# Fitting a nanobody to the acidic face of GEO12048p1

How does a binder grip a surface where charged, polar and oily groups sit side by side? This site on GEO12048p1, a protein from Schizophora, offers a cluster of carboxylates, exposed backbone along a strand and loop, and a helix bearing tyrosine and leucine. Covering the polar groups strips them of water, a cost that the binder must repay with well-placed partners.

Target sequence: MQEAETDPKRTKSYVEEVFRKVQEKPGVEDILIMNHSGVPVKTSMDRQEGLQYACLYDNLREKCQAFLSKMEPAQNLTLLRVRTKYHEVLITPDAKITVLVVQNAKDTFLNIKG

Starting nanobody: QVQLQESGGGLVQAGDSLRLSCTTSGSTVSFSFNGWFRQAPGEEREFGASIYRSGNIDYADSVKGRFTISRDNAKNTVYLQMNSLKAEDTAVYYCAARDPGGLYGGDRKDYWGQGTQVTVSS

Predicted complex (target, then binder):
Amino acid sequence: MQEAETDPKRTKSYVEEVFRKVQEKPGVEDILIMNHSGVPVKTSMDRQEGLQYACLYDNLREKCQAFLSKMEPAQNLTLLRVRTKYHEVLITPDAKITVLVVQNAKDTFLNIKG
Amino acid sequence: QVQLQESGGGLVQAGDSLRLSCTTSGSTVSFSFNGWFRQAPGEEREFGASIYRSGNIDYADSVKGRFTISRDNAKNTVYLQMNSLKAEDTAVYYCAARDPGGLYGGDRKDYWGQGTQVTVSS
Repeated sequence: MQEAETDPKRTKSYVEEVFRKVQEKPGVEDILIMNHSGVPVKTSMDRQEGLQYACLYDNLREKCQAFLSKMEPAQNLTLLRVRTKYHEVLITPDAKITVLVVQNAKDTFLNIKG
Repeated sequence: QVQLQESGGGLVQAGDSLRLSCTTSGSTVSFSFNGWFRQAPGEEREFGASIYRSGNIDYADSVKGRFTISRDNAKNTVYLQMNSLKAEDTAVYYCAARDPGGLYGGDRKDYWGQGTQVTVSS
């Protein structure tokens, strides 16, 4: 896992805290935290998977923000949710980082009652 | 070929502890989910515990506080520590794993072990 470059101790501490908090939420399969340049800084994914998620989803986030800047110039993107059959990807930019969460979209594999 | 193998089942007394192991062989696949399920005779298979690749852990209400799931990636093994066992915990215990599939075209695939019997006598 690559550390952030500019103030690594303080940024590393913040990233660790965010990762821990997100990790505690129910149904979170994977977490990817990236800086505002779209570079992964901490992830539960395999390295190649994390790089591909970062590349593709940060590009999607950029395009969505560009769209909103034309539709609602005074607003910023706070949450992008992409839902497919088995997964939901939540992308939450904040002041320091972008947090990407992969969570279950109501898993039919297990068909659990309990 | 990916195979999951449970071990550690057996006959124990109520109040005892038992640790189950689920070892994966035949693949270097990184699973997004590992879990334990159980099936008592005449009943449907029910969820027991899960651990996601993120580290998120969940338990069925019936086992919260008594069971602990953990994972040792170096050994490709997932554990279920079962404490304060009760007669109603008697079941065949199955481990399960999920390969989420990839952005690169792999289908999502779920794997199950053969099961290990746990019997708790009162």

All structures and binding changes here are computed predictions, not laboratory observations. Residues are numbered sequentially along each chain, without an antibody numbering scheme. Each design is built on, and compared with, the best so far, called the incumbent.

## 1. S32G/R53V

Is the S32G/R53V variant a stronger binder than the starting nanobody?

No, it is predicted to be far weaker. In the starting complex, R53 of CDR2 lies against the target's D30 and S44 and forms salt bridges with D30 and E49, while S32 of CDR1 only grazes the target's E29 and D30. The variant has no reliable pose. Valine cannot pair with carboxylates, which makes R53V the likelier cause, though glycine may also loosen CDR1.

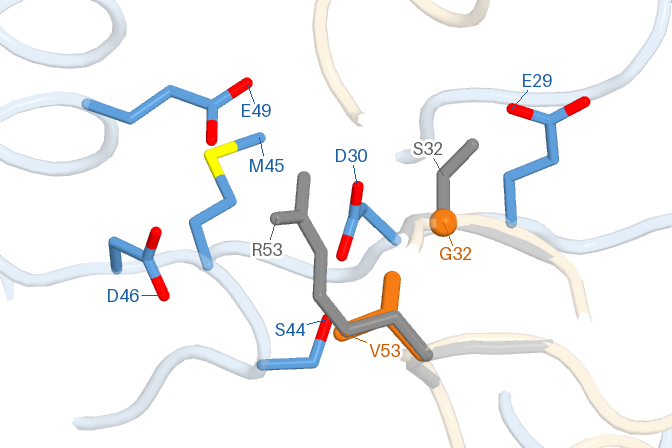
R53V and S32G, laid onto the earlier pose near target E29, D30, D46 and E49, with old side chains gray, new ones orange and target residues blue. Here and below, any dashes link polar atoms that lie close in one sampled model; the discussion ignores those that don't recur across predictions.

## 2. Y52V/G55M

Suppose Y52V/G55M is introduced: is binding predicted to drop?

Yes, steeply. The binder's Y52, in CDR2, covers the target's G27, V28 and E29 and hydrogen-bonds to its N104; G55 sits just within reach of target Q23. No convincing complex emerges after the change. Valine lacks the ring's reach and hydroxyl, and methionine may crowd the turn, so either could be responsible.

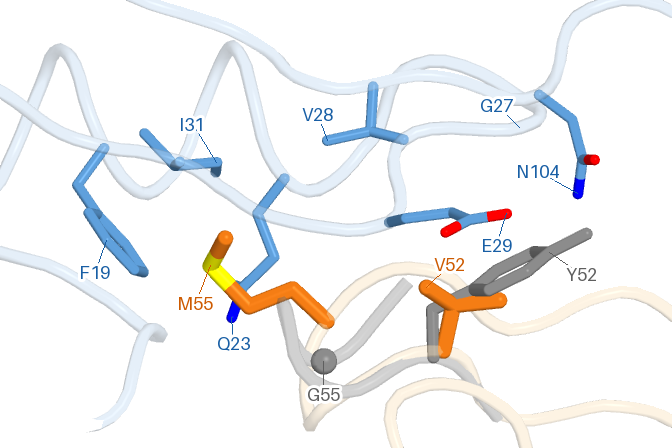
Y52V and G55M, laid onto the earlier pose near target Q23, G27, V28, E29 and N104.

## 3. A96S/L103P

How would A96S/L103P change the interaction with the target?

It is predicted to strengthen it. In CDR3, L103 rests on the target's Y53, whereas proline meets both Q52 and Y53 of that helix. A96S trades packing on target F109 for a glancing touch on I112. Elsewhere, binder R53 adds a salt bridge to target D46, and binder F33 leaves target L110. Proline may stiffen the loop in a useful shape, but its share cannot be separated from serine's. Both substitutions are carried forward.

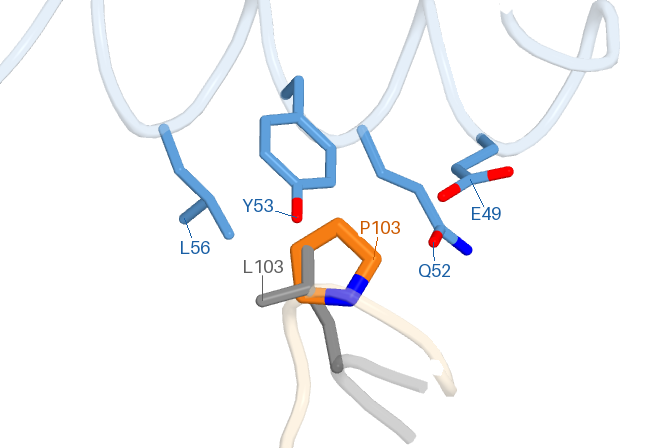
L103P beside target E49, Q52, Y53 and L56.

## 4. S30T/R53K

What is the expected outcome of S30T/R53K relative to the incumbent?

Binding is likely to be severely impaired. S30 in CDR1 hydrogen-bonds to the target's D46, and binder R53 now bridges to target D30, D46 and E49. The variant cannot be placed with confidence, although it keeps both a hydroxyl and a positive charge. Lysine's compact tip may be unable to span the acids as arginine's broad guanidinium does, with threonine's effect unresolved here.

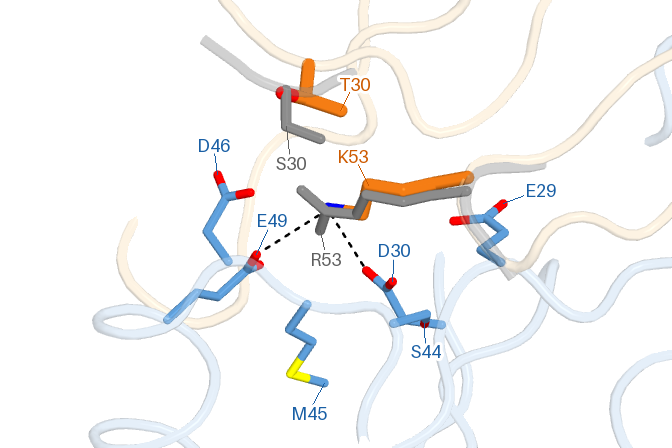
R53K and S30T near target D30, S44, D46 and E49.

## 5. R53S/R108P

Should R53S/R108P be considered a gain-of-binding variant?

No, a large loss is predicted, and the pose becomes uncertain. Serine is too short and lacks the charge to replace the binder's R53 among the target's acids. Proline removes the CDR3 side chain that leans on target Y86 and may bend that loop. Both are plausible causes.

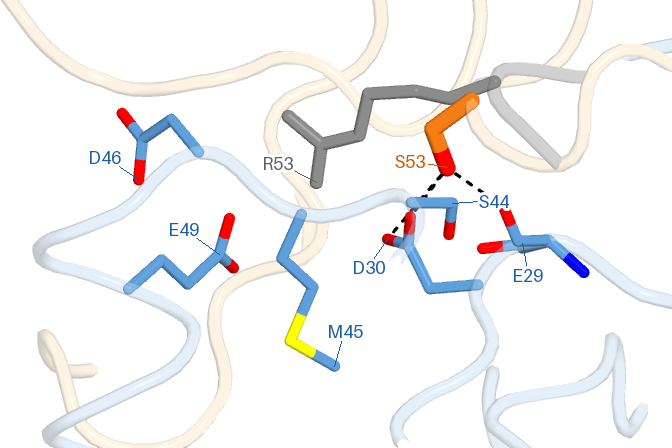
R53S near target D30, S44, D46 and E49.

## 6. N56G/P100K

Does N56G/P100K bind more strongly than the incumbent?

Yes, according to the prediction. P100 in CDR3 only brushes the target's E49, while lysine forms salt bridges with its D30 and E49 and lies against its Y53 and V102. N56G gives up CDR2 hydrogen bonds to the backbone of target Q23, K25 and G27. However, binder D58 now engages target P26 and G27, and binder R53 gains a backbone hydrogen bond with target E29. The added charge or a resettled CDR2 could explain the gain. This design becomes the incumbent.

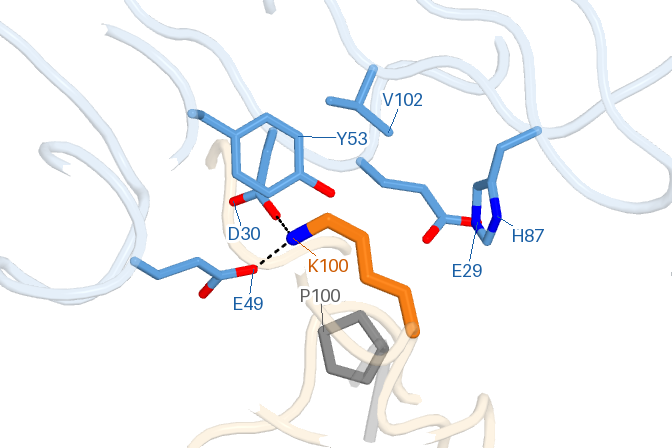
P100K near target D30, E49, Y53 and V102.

## 7. F33A/K100P

If F33A/K100P is introduced, is binding expected to fall?

No, it is expected to rise. Restoring proline at binder position 100 removes the lysine's salt bridges and packing, leaving a slight touch on target E49. F33 in CDR1, by now only skimming target E29, becomes an alanine with no lasting contact. These contacts do not explain the gain, but the lysine is evidently dispensable in this combination. The new incumbent carries F33A, N56G, A96S and L103P.

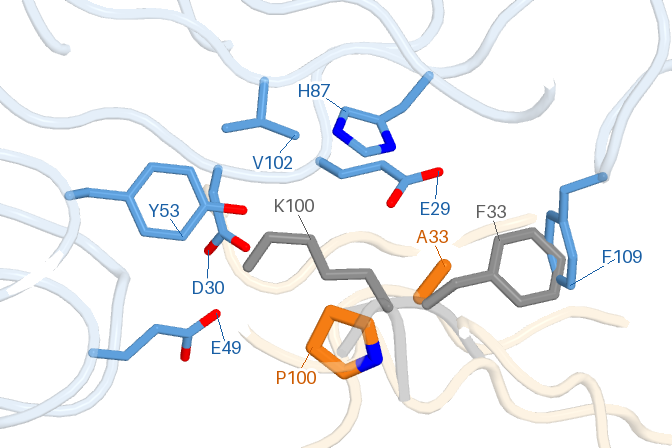
K100P and F33A near target E29, D30, E49, Y53 and F109.

## 8. Y52T/S54V

What would Y52T/S54V do to the interaction?

It is predicted to weaken it greatly. The binder's S54 nestles against target V28, D30 and I31, hydrogen-bonding to Q23 and to the backbone of V28 and E29. Valine touches more of the target but keeps only the bond to Q23. Threonine at 52 gains a bond to the target's V28 backbone yet no longer covers G27. Binder R53 loses its backbone bond, and D58 its contacts. Extra packing seems a poor exchange for this polar network.

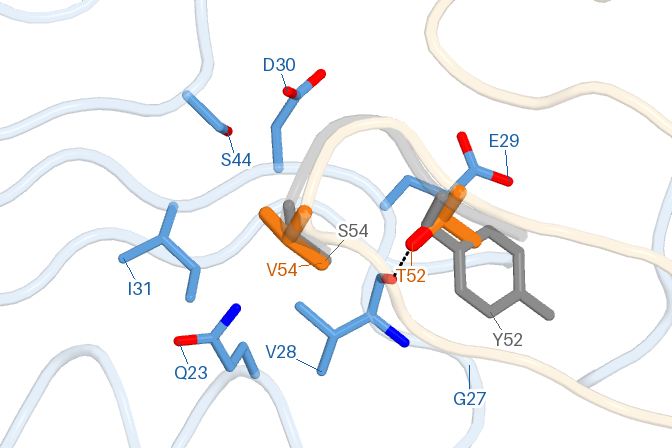
S54V and Y52T along target Q23, G27, V28, E29, D30 and I31.

## 9. S30T/N34M

How is S30T/N34M expected to compare with the incumbent?

It is likely comparable, so the incumbent stays. In CDR1, threonine keeps serine's hydrogen bond to target D46, and methionine just reaches target F109 where asparagine had no steady partner. Binder Y104 slips off target Q52. The tolerance of S30T here points toward R53K as the main problem in design 4.

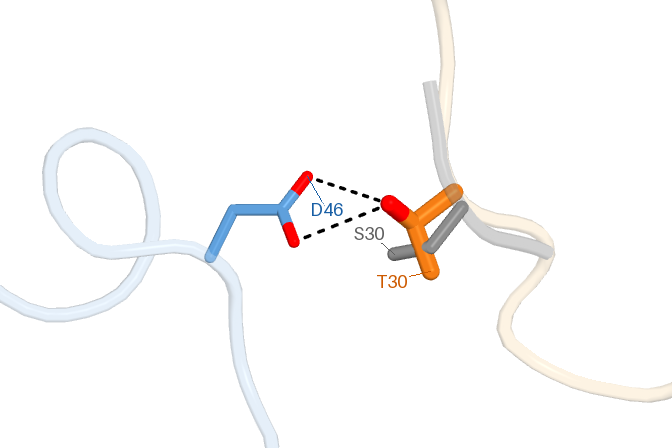
S30T beside target D46.

## 10. G56N/Y104G

Does G56N/Y104G count as a gain in binding?

No, its predicted effect is neutral, and it is not kept. Asparagine recovers its bonds to the backbone of target Q23, K25 and G27 as binder D58 lets go, suggesting alternative ways to hold that loop. Y104G removes CDR3 packing on target Q52 and L56, but the glycine backbone bonds to target T84. Binder P103 adds backbone bonds to target Y57 and H87, and binder R108 bonds to target N104. Gains and losses appear to balance.

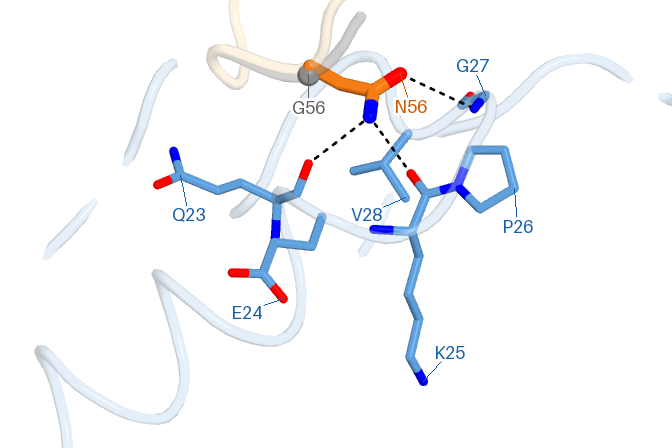
G56N beside target Q23, K25, P26 and G27.

## 11. D58I/R98Q

Is D58I/R98Q a tighter binder than the incumbent?

No, it is modelled as much weaker. R98 in CDR3 forms a salt bridge with the target's E29, whereas glutamine lies against target F109 instead. Binder S32 also loses its hydrogen bond to E29. In CDR2, isoleucine still contacts target P26 but cannot make aspartate's bond to the G27 backbone. Since design 10 tolerates losing that bond, albeit with replacements, depriving target E29 of partners is the more suggestive explanation.

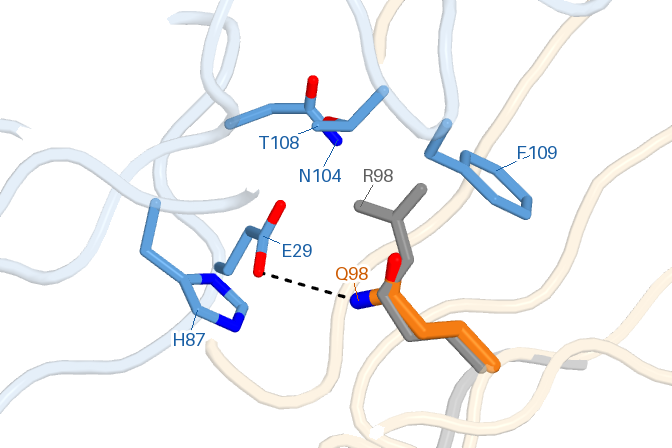
R98Q near target E29, H87, N104 and F109.

## 12. S54L/G55E

With S54L/G55E in place, is binding predicted to decline?

Yes, sharply, with no dependable pose remaining. Leucine puts bulk where the binder's S54 fits closely against target V28 to I31, and lacks the hydroxyl that can bond to backbone there. Glutamate replaces the glycine near target Q23 and brings negative charge toward an acidic site. Either could disrupt the CDR2 turn.

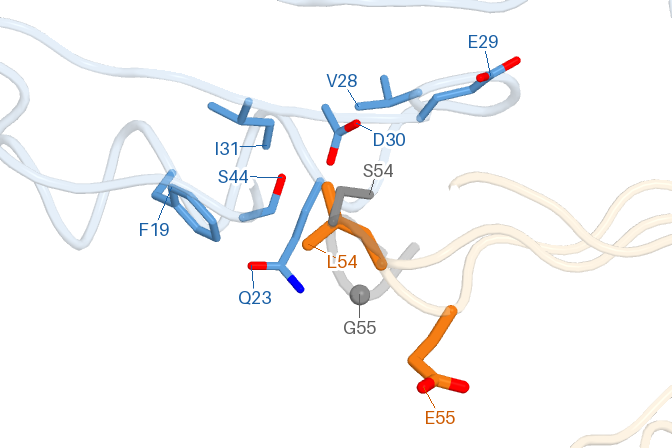
S54L and G55E near target Q23, V28, E29, D30 and I31.

## 13. R53K/D110N

How would R53K/D110N affect binding?

It is predicted to weaken it. Lysine keeps the backbone bond to target E29 and the salt bridges to D30 and E49, but loses arginine's hold on target D46 and S44. Position 110 in CDR3 makes no steady target contact either way. An indirect effect of D110N is possible, but the lost contacts agree with design 4: charge alone seems insufficient at binder position 53.

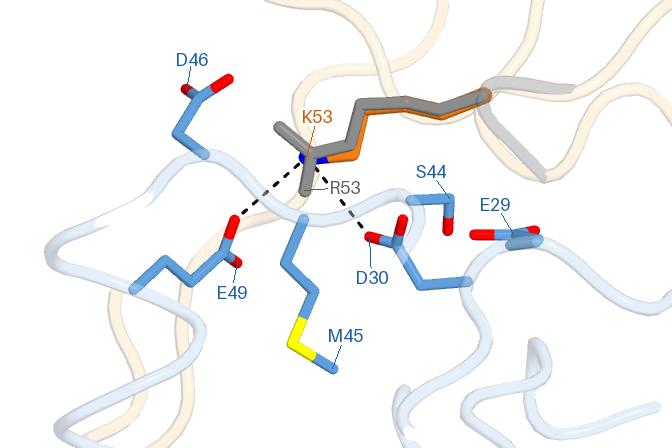
R53K among target E29, D30, S44, D46 and E49.

## 14. G35D/Y104V

What outcome is expected for G35D/Y104V?

Binding is likely impaired. The binder's Y104 rests on target Q52 and L56, whereas valine finds no steady contact, and the pose shifts. Position 35, at the end of CDR1, stays clear of the target. Because design 10 does without the tyrosine, lost packing is an incomplete explanation. Valine may prevent an adjustment that glycine allows, or aspartate may disturb the nanobody itself.

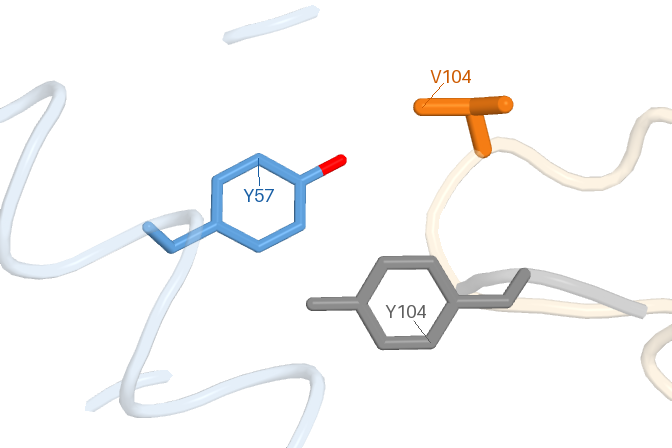
Y104V near target Y57, with the old binder laid onto the new pose.

## 15. G55P/P103L

Is G55P/P103L a variant that gains binding?

No, it is computed to lose a great deal. Leucine contacts the same target residues as proline, Q52, Y53 and L56, and position 55 still grazes target Q23. Yet the pose shifts, and binder S54 loses its bond to Q23 and its packing on target D30. Proline at 55 may distort the CDR2 turn, though undoing L103P could contribute.

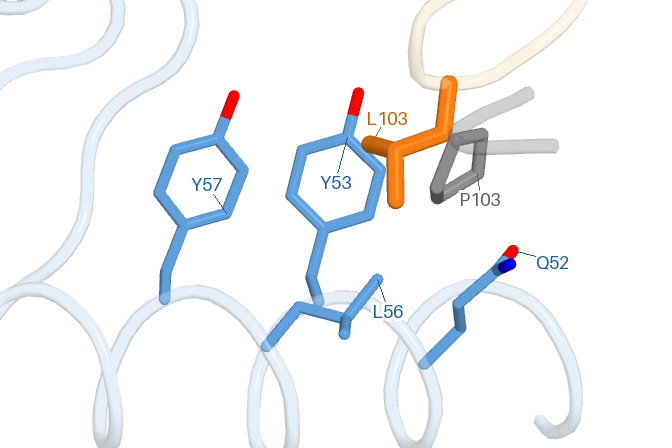
P103L against target Q52, Y53, L56 and Y57.

## 16. Y52I/G101N

Is Y52I/G101N a stronger binder than the incumbent?

No, it is predicted to be far weaker and has no well-defined pose. Isoleucine replaces the flat ring spread over the target's G27 to E29, while asparagine replaces a CDR3 glycine at the edge of target E49. As with valine and threonine, a branched side chain seems a poor stand-in for binder Y52, although each comes with a second substitution.

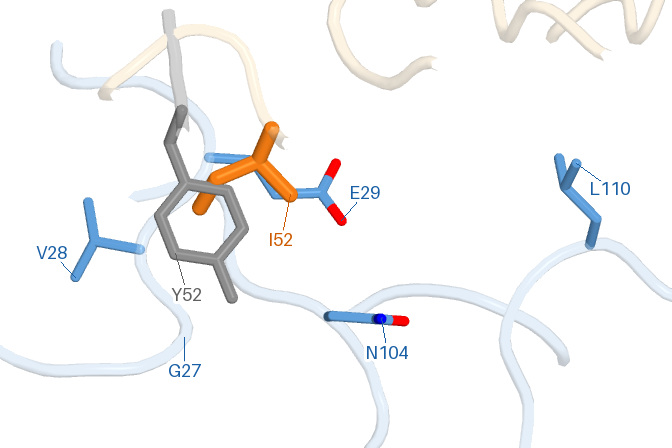
Y52I near target G27, V28, E29 and N104.

## What does this target want from a binder?

The best overall is design 7, F33A/N56G/A96S/L103P relative to the start. It is predicted to bind far better than the starting nanobody, with a confidently modelled interface.

Final nanobody: QVQLQESGGGLVQAGDSLRLSCTTSGSTVSFSANGWFRQAPGEEREFGASIYRSGGIDYADSVKGRFTISRDNAKNTVYLQMNSLKAEDTAVYYCSARDPGGPYGGDRKDYWGQGTQVTVSS

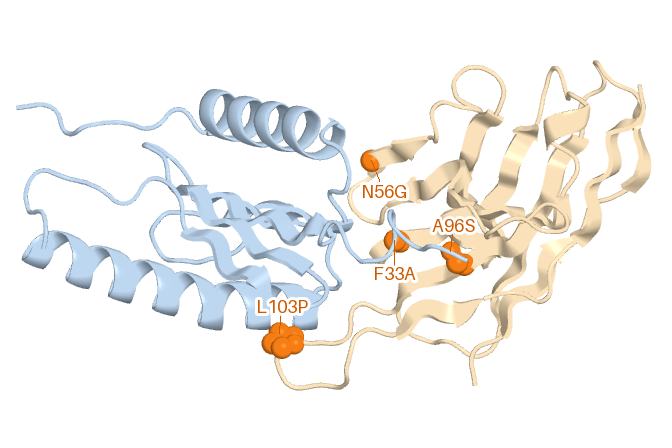
The whole final complex, with the target pale blue, the binder pale orange and side chains that differ from the start as orange spheres.

The predictions favor a CDR2 that keeps a broad aromatic Y52 over target G27 to E29, R53 spanning target D30, D46 and E49, a small polar S54 against the target's backbone, and a flexible G55. Around this core, they favor binder R98 and S32 as partners for target E29, a serine or threonine at 30 for target D46, and N56 or D58 holding the target's loop around G27. In CDR3, the favored design sets P103 and Y104 against the helix at target Q52, Y53 and L56, with R108 on target Y86 and H87.

The predictions argue against branched side chains at binder position 52, lysine or neutral residues at 53, hydrophobic bulk at 54, replacing G55 and removing the charge at 98. These preferences are inferred from paired substitutions. They also caution against simply adding contacts, since the best design does without both the large ring at 33 and the salt-bridging lysine at 100.